A phenylalanine on a helix of the target, the IIA subunit of a PTS system from Bacillota, lay against a cluster of hydrophobic side chains from a 64-residue minibinder. All structures and binding outcomes described here were computed predictions, and none came from an experiment.

Target sequence: MTDRSKMSLEEISFQIILYAGNARSFSMEGIALAREKKFEEARKKIEDAESAFVEAHHFQTELLQTEANGEPITPSVLLVHAQDHLMTSMTVKELAAEIIFLHESK

Starting binder sequence: QSSSLSKETKKRFLRLFIRHNEKVAEEEGKNSTFLTPRVEAAKAVLAGIEAGDEDAEEEVFVVL

That phenylalanine, target F14, faced the binder's first helix, which ran on past target L18, N22 and F26. The following loop and second helix met target E29, while the binder's C-terminal end reached target H81 and H85. Each variant was made from the best design so far, called the parent sequence, and compared with it.

## Variant 1: F13->L

Binder F13, in the first helix, rested against target E10 and F14. Taken alone, F13->L was predicted to make binding far weaker than in the parent sequence. The variant could not be placed reliably on the target. Leucine is hydrophobic but smaller, which suggested that the broad aromatic ring mattered here.

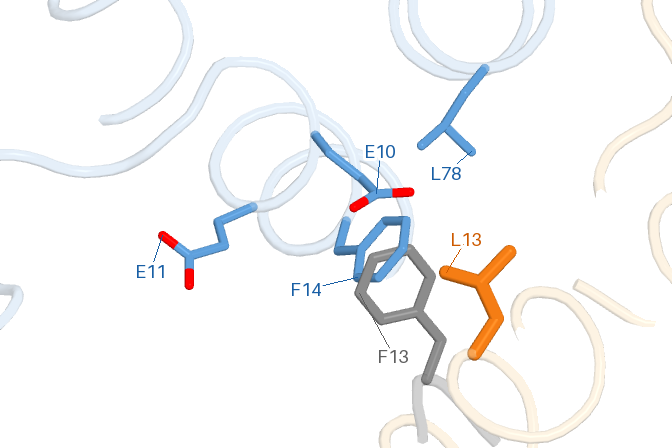
Binder F13->L near target E10, E11, F14 and L78, with the old side chain gray, the new one orange and target residues blue. These views use one predicted model apiece and draw its polar contacts as dashes; only those that persist from model to model count as bonds in the text.

## Variant 2: S2->P/F13->L

The same replacement beside target F14 was paired with proline at binder S2, a loop residue with no lasting target contact. The pair sharply reduced predicted affinity. Again no dependable binding geometry emerged, and losing the ring was probably enough to explain it.

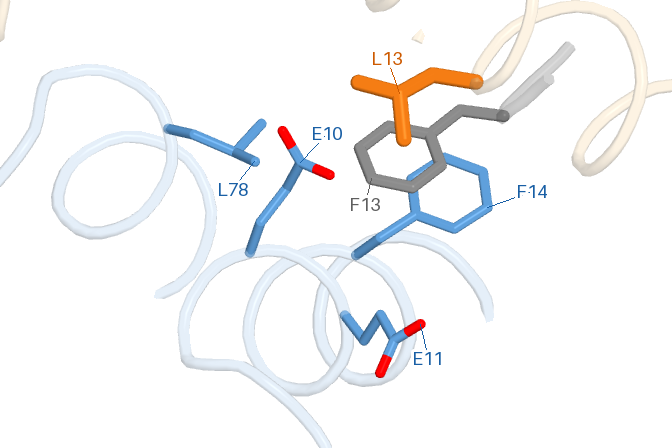
Binder F13->L with target E10, E11, F14 and L78.

## Variant 3: F34->Y/F61->Q

Binder F34, in the second helix, lay against target S25, M28 and E29, while binder F61, in the third, touched target L78 and H81. Where F34->Y/F61->Q was made, computed affinity fell steeply. The binder's position became uncertain. Both replacements added polarity to packing surfaces, a plausible cost, but their effects could not be separated.

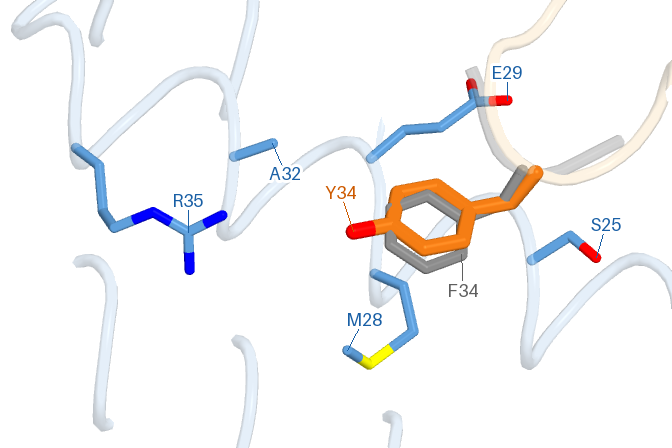
Binder F34->Y with target S25, M28, E29, A32 and R35.

## Variant 4: L16->V/V24->W

In the first helix, binder L16 touched target F14, and binder V24 touched target F26. Set against the parent sequence, L16->V/V24->W showed a large loss in predicted affinity. Both new side chains kept those partners, but binder F17 left target F14, and binder E28 lost its salt bridge to target K45. Bulky tryptophan may have displaced the helix, or valine, a poorer helix former than leucine, may have unsettled it.

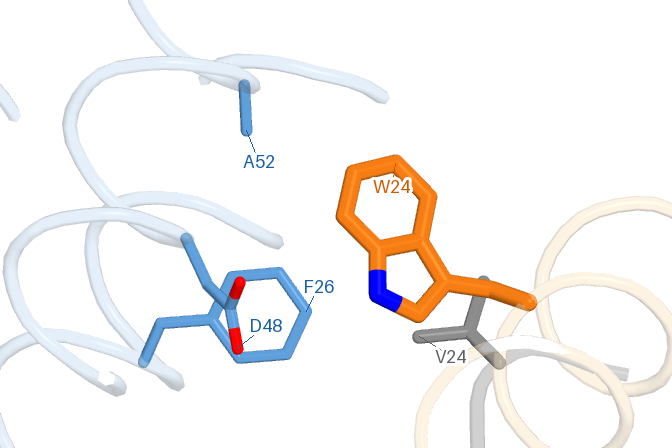
Binder V24->W with target F26, D48 and A52.

## Variant 5: T9->V

Binder T9, in the first helix, only grazed target E10. On its own, T9->V was expected to leave the binder far less tightly bound. No trustworthy complex was obtained. Valine swaps threonine's hydroxyl for a methyl group, and the faint original contact did not explain so large an effect.

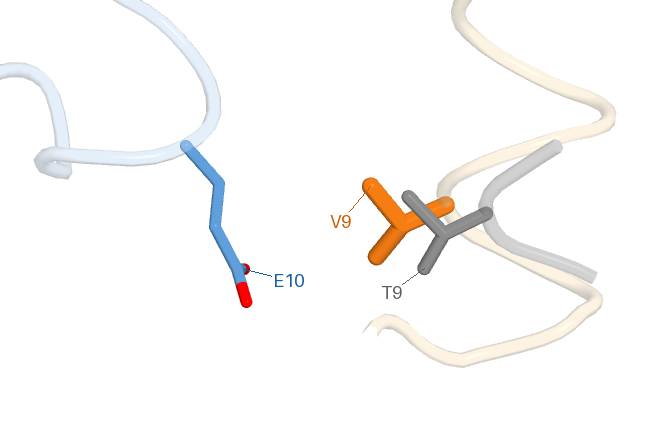
Binder T9->V beside target E10.

## Variant 6: F17->L

Binder F17, one turn beyond F13, covered target F14 and L18. The F17->L replacement reduced modelled affinity. Leucine still reached both partners, but binder V24 lost target F26, and binder N31 lost target L33 and E41. The smaller side chain may have reseated the helix, at a cost that new hydrogen bonds from binder S32 and R38 did not repay.

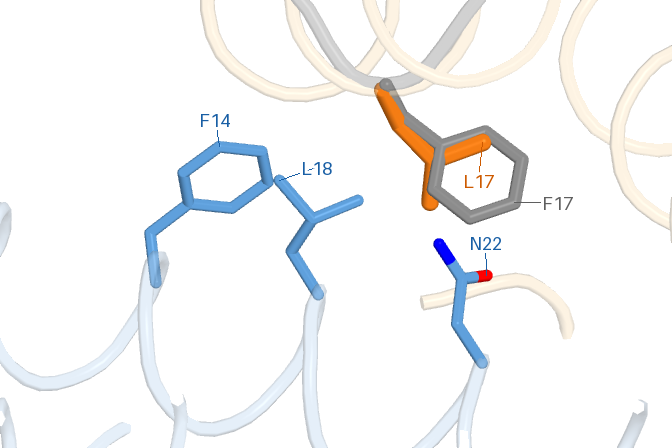
Binder F17->L with target F14, L18 and N22.

## Variant 7: E28->Q

Binder E28, late in the first helix, formed a salt bridge with target K45 but also sat near negatively charged target D48. With E28->Q in place, predicted affinity climbed. Glutamine hydrogen-bonded to both residues and leaned on target F26, although binder R12 lost its salt bridge to target E11. The neutral amide probably relieved repulsion, and it can both donate and accept hydrogen bonds, which suits oppositely charged neighbours. This variant became the parent sequence.

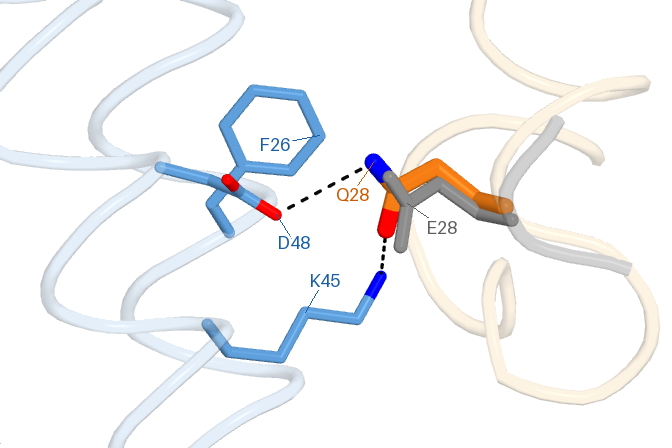
Binder E28->Q with target F26, K45 and D48.

## Variant 8: F13->D/H20->W

Binder F13 met target E10 and F14, and binder H20, further along the helix, met target L18 and Y19. Modelled against the target, F13->D/H20->W gave a large loss in affinity. No reliable arrangement was found. Aspartate removed the ring and brought a negative charge near target E10, a likely penalty, though tryptophan's bulk may also have contributed.

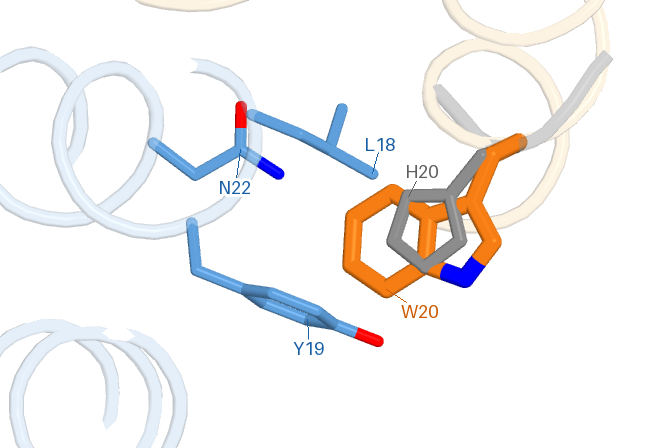
Binder H20->W with target L18, Y19 and N22, with the variant overlaid on the parent sequence's pose.

## Variant 9: N31->T/F61->L

Binder N31, in the loop after the first helix, touched target L33, hydrogen-bonded to target E41 and made a backbone hydrogen bond with target K45. Binder F61 lay against target L78 and H81. Taken together, N31->T/F61->L was predicted to tighten binding.

Threonine traded the bond to target E41 for a further one to target K45. Leucine settled against target V77 and H81, with a backbone hydrogen bond to the latter, and the bridge from binder R12 to target E11 returned. Either replacement could have improved the fit, and both passed into the new parent sequence alongside Q28.

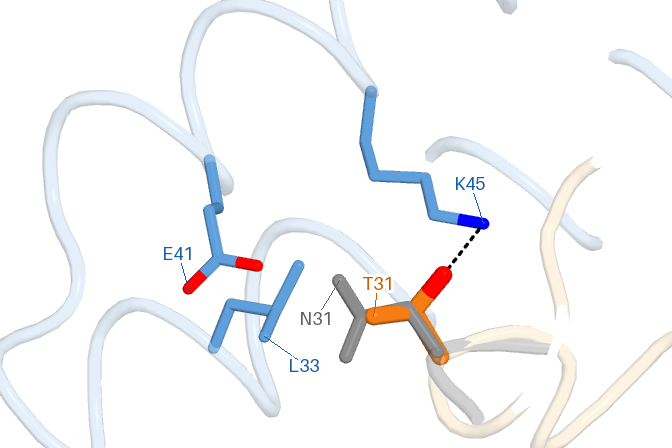
Binder N31->T with target L33, E41 and K45.

## Variant 10: F13->Y/F17->A

Binder F13 and F17 shared target F14, and also touched target E10 and L18, respectively. The F13->Y/F17->A replacements greatly reduced computed affinity. Tyrosine kept its packing and added a hydrogen bond to target E10, but alanine fell short of target L18, and binder T31 lost its contacts. The gap left by alanine was a plausible cause, given the result of F17->L, but tyrosine was never tested alone.

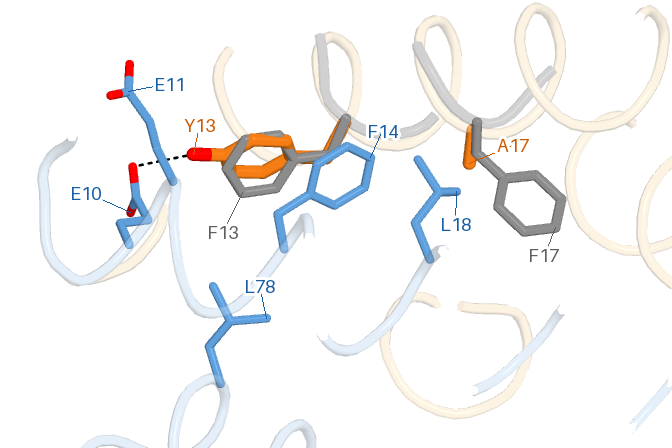
Binder F13->Y/F17->A with target E10, E11, F14, L18 and L78.

## Variant 11: L35->S/I49->V

In the second helix, binder L35 touched target F26 and made a backbone hydrogen bond to target E29, while binder I49 had no persistent target contact. Where L35->S/I49->V was made, predicted affinity dropped. Serine kept the backbone bond but lost the packing, and binder R38 let go of target G21 and N22. A small polar residue probably covered target F26 poorly, though valine might have altered the binder's own packing.

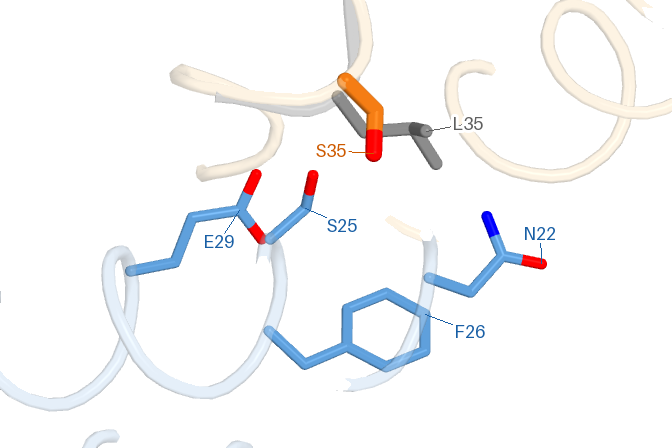
Binder L35->S with target N22, S25, F26 and E29.

## Variant 12: F13->L/N21->Q

Binder F13 rested on target E10 and F14, and binder N21, in the same helix, hydrogen-bonded to target N22. For F13->L/N21->Q, the prediction was a large loss in affinity. Glutamine kept the bond, while leucine retained only target F14. Binder R12 switched from target E11 to E10, and binder Q28 lost its bond to target D48. The missing ring probably hurt again, but this pairing could not reveal glutamine's share.

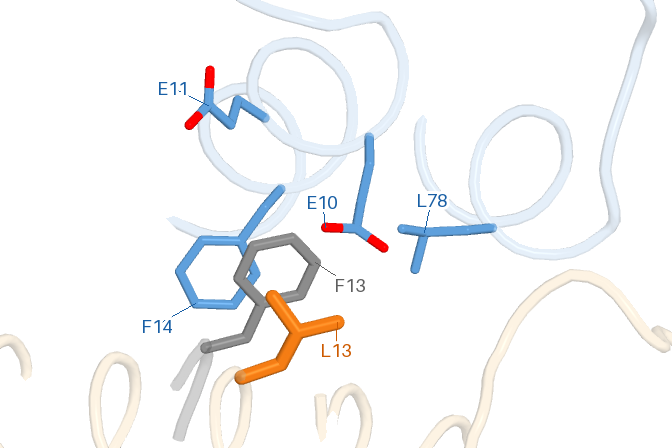
Binder F13->L with target E10, E11, F14 and L78.

## Variant 13: S3->D/T36->N

Neither binder S3, in the opening loop, nor binder T36, in the second helix, touched the target consistently. The S3->D/T36->N variant was predicted to bind far less tightly than the parent sequence. The new residues found no steady partners either, yet binder Q28 lost its bond to target D48 and binder T31 left target L33. Direct contacts did not explain the result, so the effect may have been indirect.

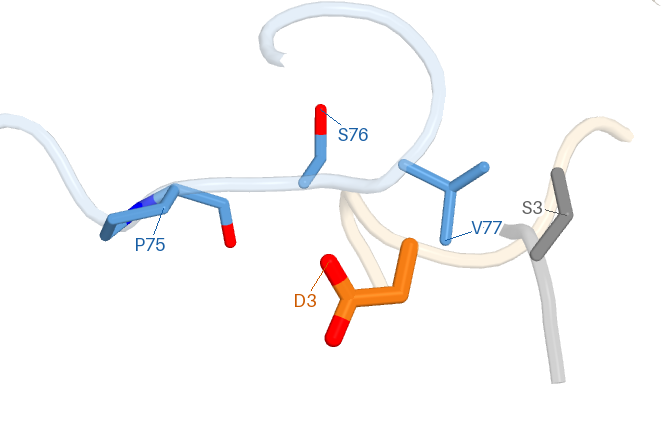
Binder S3->D with target P75, S76 and V77.

## Variant 14: N21->Q

Binder N21, the hydrogen-bond partner of target N22, was now changed alone. The N21->Q replacement strongly reduced predicted affinity. The bond survived and others appeared, but backbone hydrogen bonds from binder T31 to target K45 and from binder L35 to target E29 were lost. Glutamine carries the same amide on a longer arm, so keeping the bond may have pushed the binder out of register.

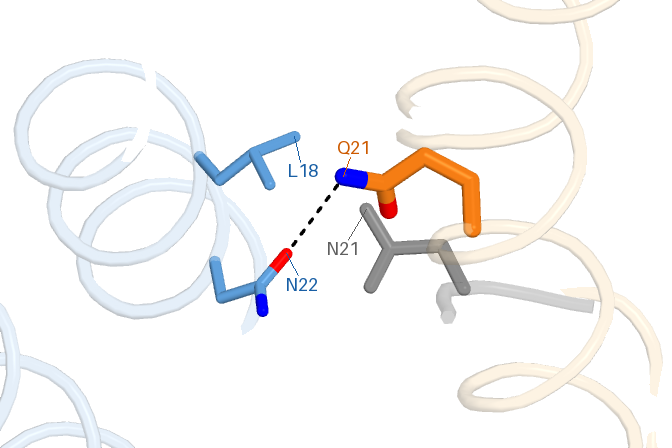
Binder N21->Q with target L18 and N22.

## Variant 15: R19->E

Binder R19 sat in the first helix without a regular partner on the target. Where R19->E was made, predicted affinity was roughly preserved. Glutamate also made no steady contact, which probably explained why reversing the charge mattered little. The parent sequence was retained.

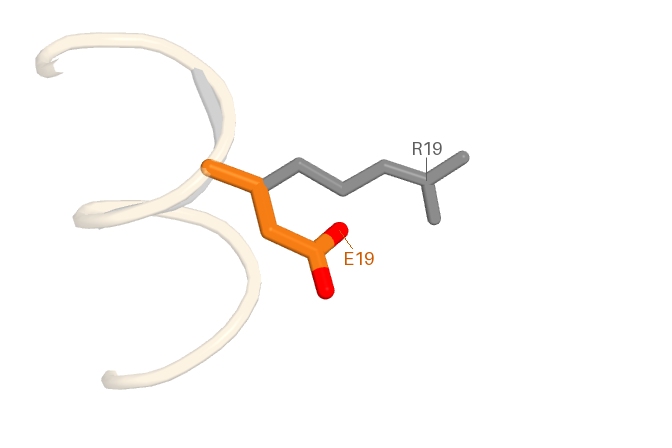
Binder R19->E, with no target residue near enough to draw.

## Variant 16: L16->R/S32->N

Binder L16 lay on target F14, and binder S32, in the loop, brushed target E29 and K45. Compared with the parent sequence, L16->R/S32->N showed a large loss in computed affinity. Arginine kept the packing and gained a salt bridge to target E11, while asparagine skimmed target F26 and E29. Binder T31, however, lost target L33 and K45. That disruption, from either replacement, may have outweighed the new bridge.

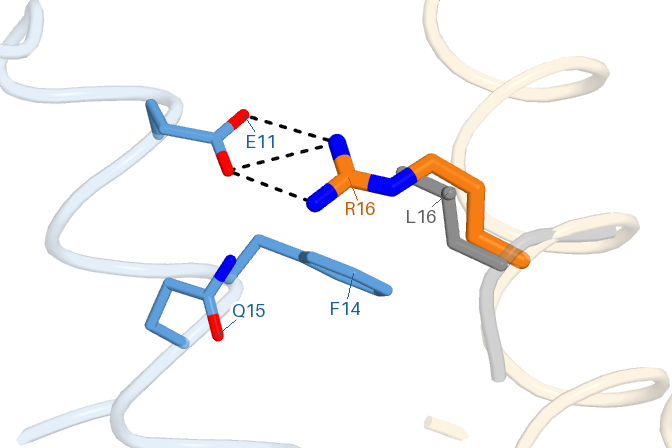
Binder L16->R with target E11, F14 and Q15.

## Variant 17: S32->A

Binder S32, in light contact with target E29 and K45, was stripped of its hydroxyl. The S32->A variant was expected to bind about as tightly as the parent sequence. Alanine made the same faint contacts, though binder L35 left target F26. The hydroxyl apparently contributed little, and the replacement was not carried forward.

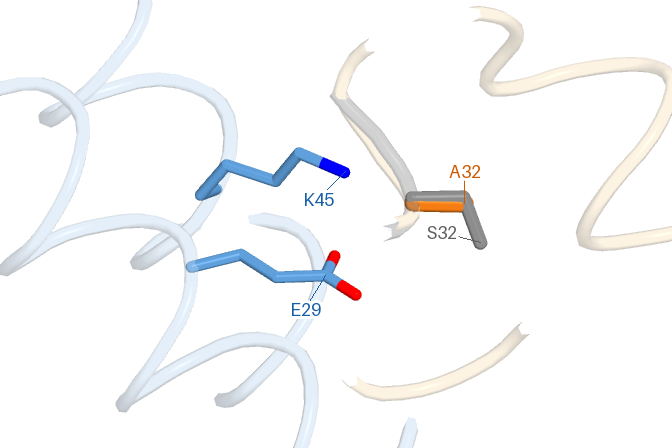
Binder S32->A with target E29 and K45.

## The resulting design

The best design overall was variant 9, which carried E28->Q/N31->T/F61->L and was predicted to bind far better than the starting sequence, with a confidently modelled interface.

Final binder sequence: QSSSLSKETKKRFLRLFIRHNEKVAEEQGKTSTFLTPRVEAAKAVLAGIEAGDEDAEEEVLVVL

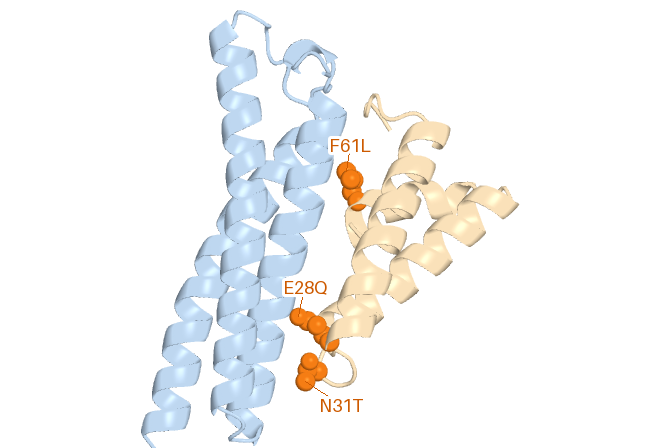
The whole final complex, with the target pale blue, the binder pale orange and the side chains changed from the start as orange spheres.

The predictions favored a hydrophobic cover for target F14 and L18, built from phenylalanines at binder positions 13 and 17 with L16 alongside. They preferred asparagine to the longer glutamine at binder position 21, opposite target N22, and neutral glutamine to glutamate at position 28, beside target K45 and D48. Threonine at binder position 31 and leucine at 61 were favored as a pair. The best model also kept hydrophobic binder F34 and L35 around target F26 and E29, with binder R38 hydrogen-bonding to target G21, N22 and S25, although none of these was tested alone.

The predictions argued against shrinking the aromatic pair, lengthening the amide at binder position 21 or putting valine at position 9, and less directly against adding polarity at positions 16, 34, 35 and 61 or bulk at 20 and 24. Glutamate at binder position 19 and alanine at 32 were tolerated, but a lack of target contact did not make a position safe. Above all, the models favored keeping the aromatic cluster and the loop at target L33 and K45 seated together over gaining an extra hydrogen bond or salt bridge elsewhere.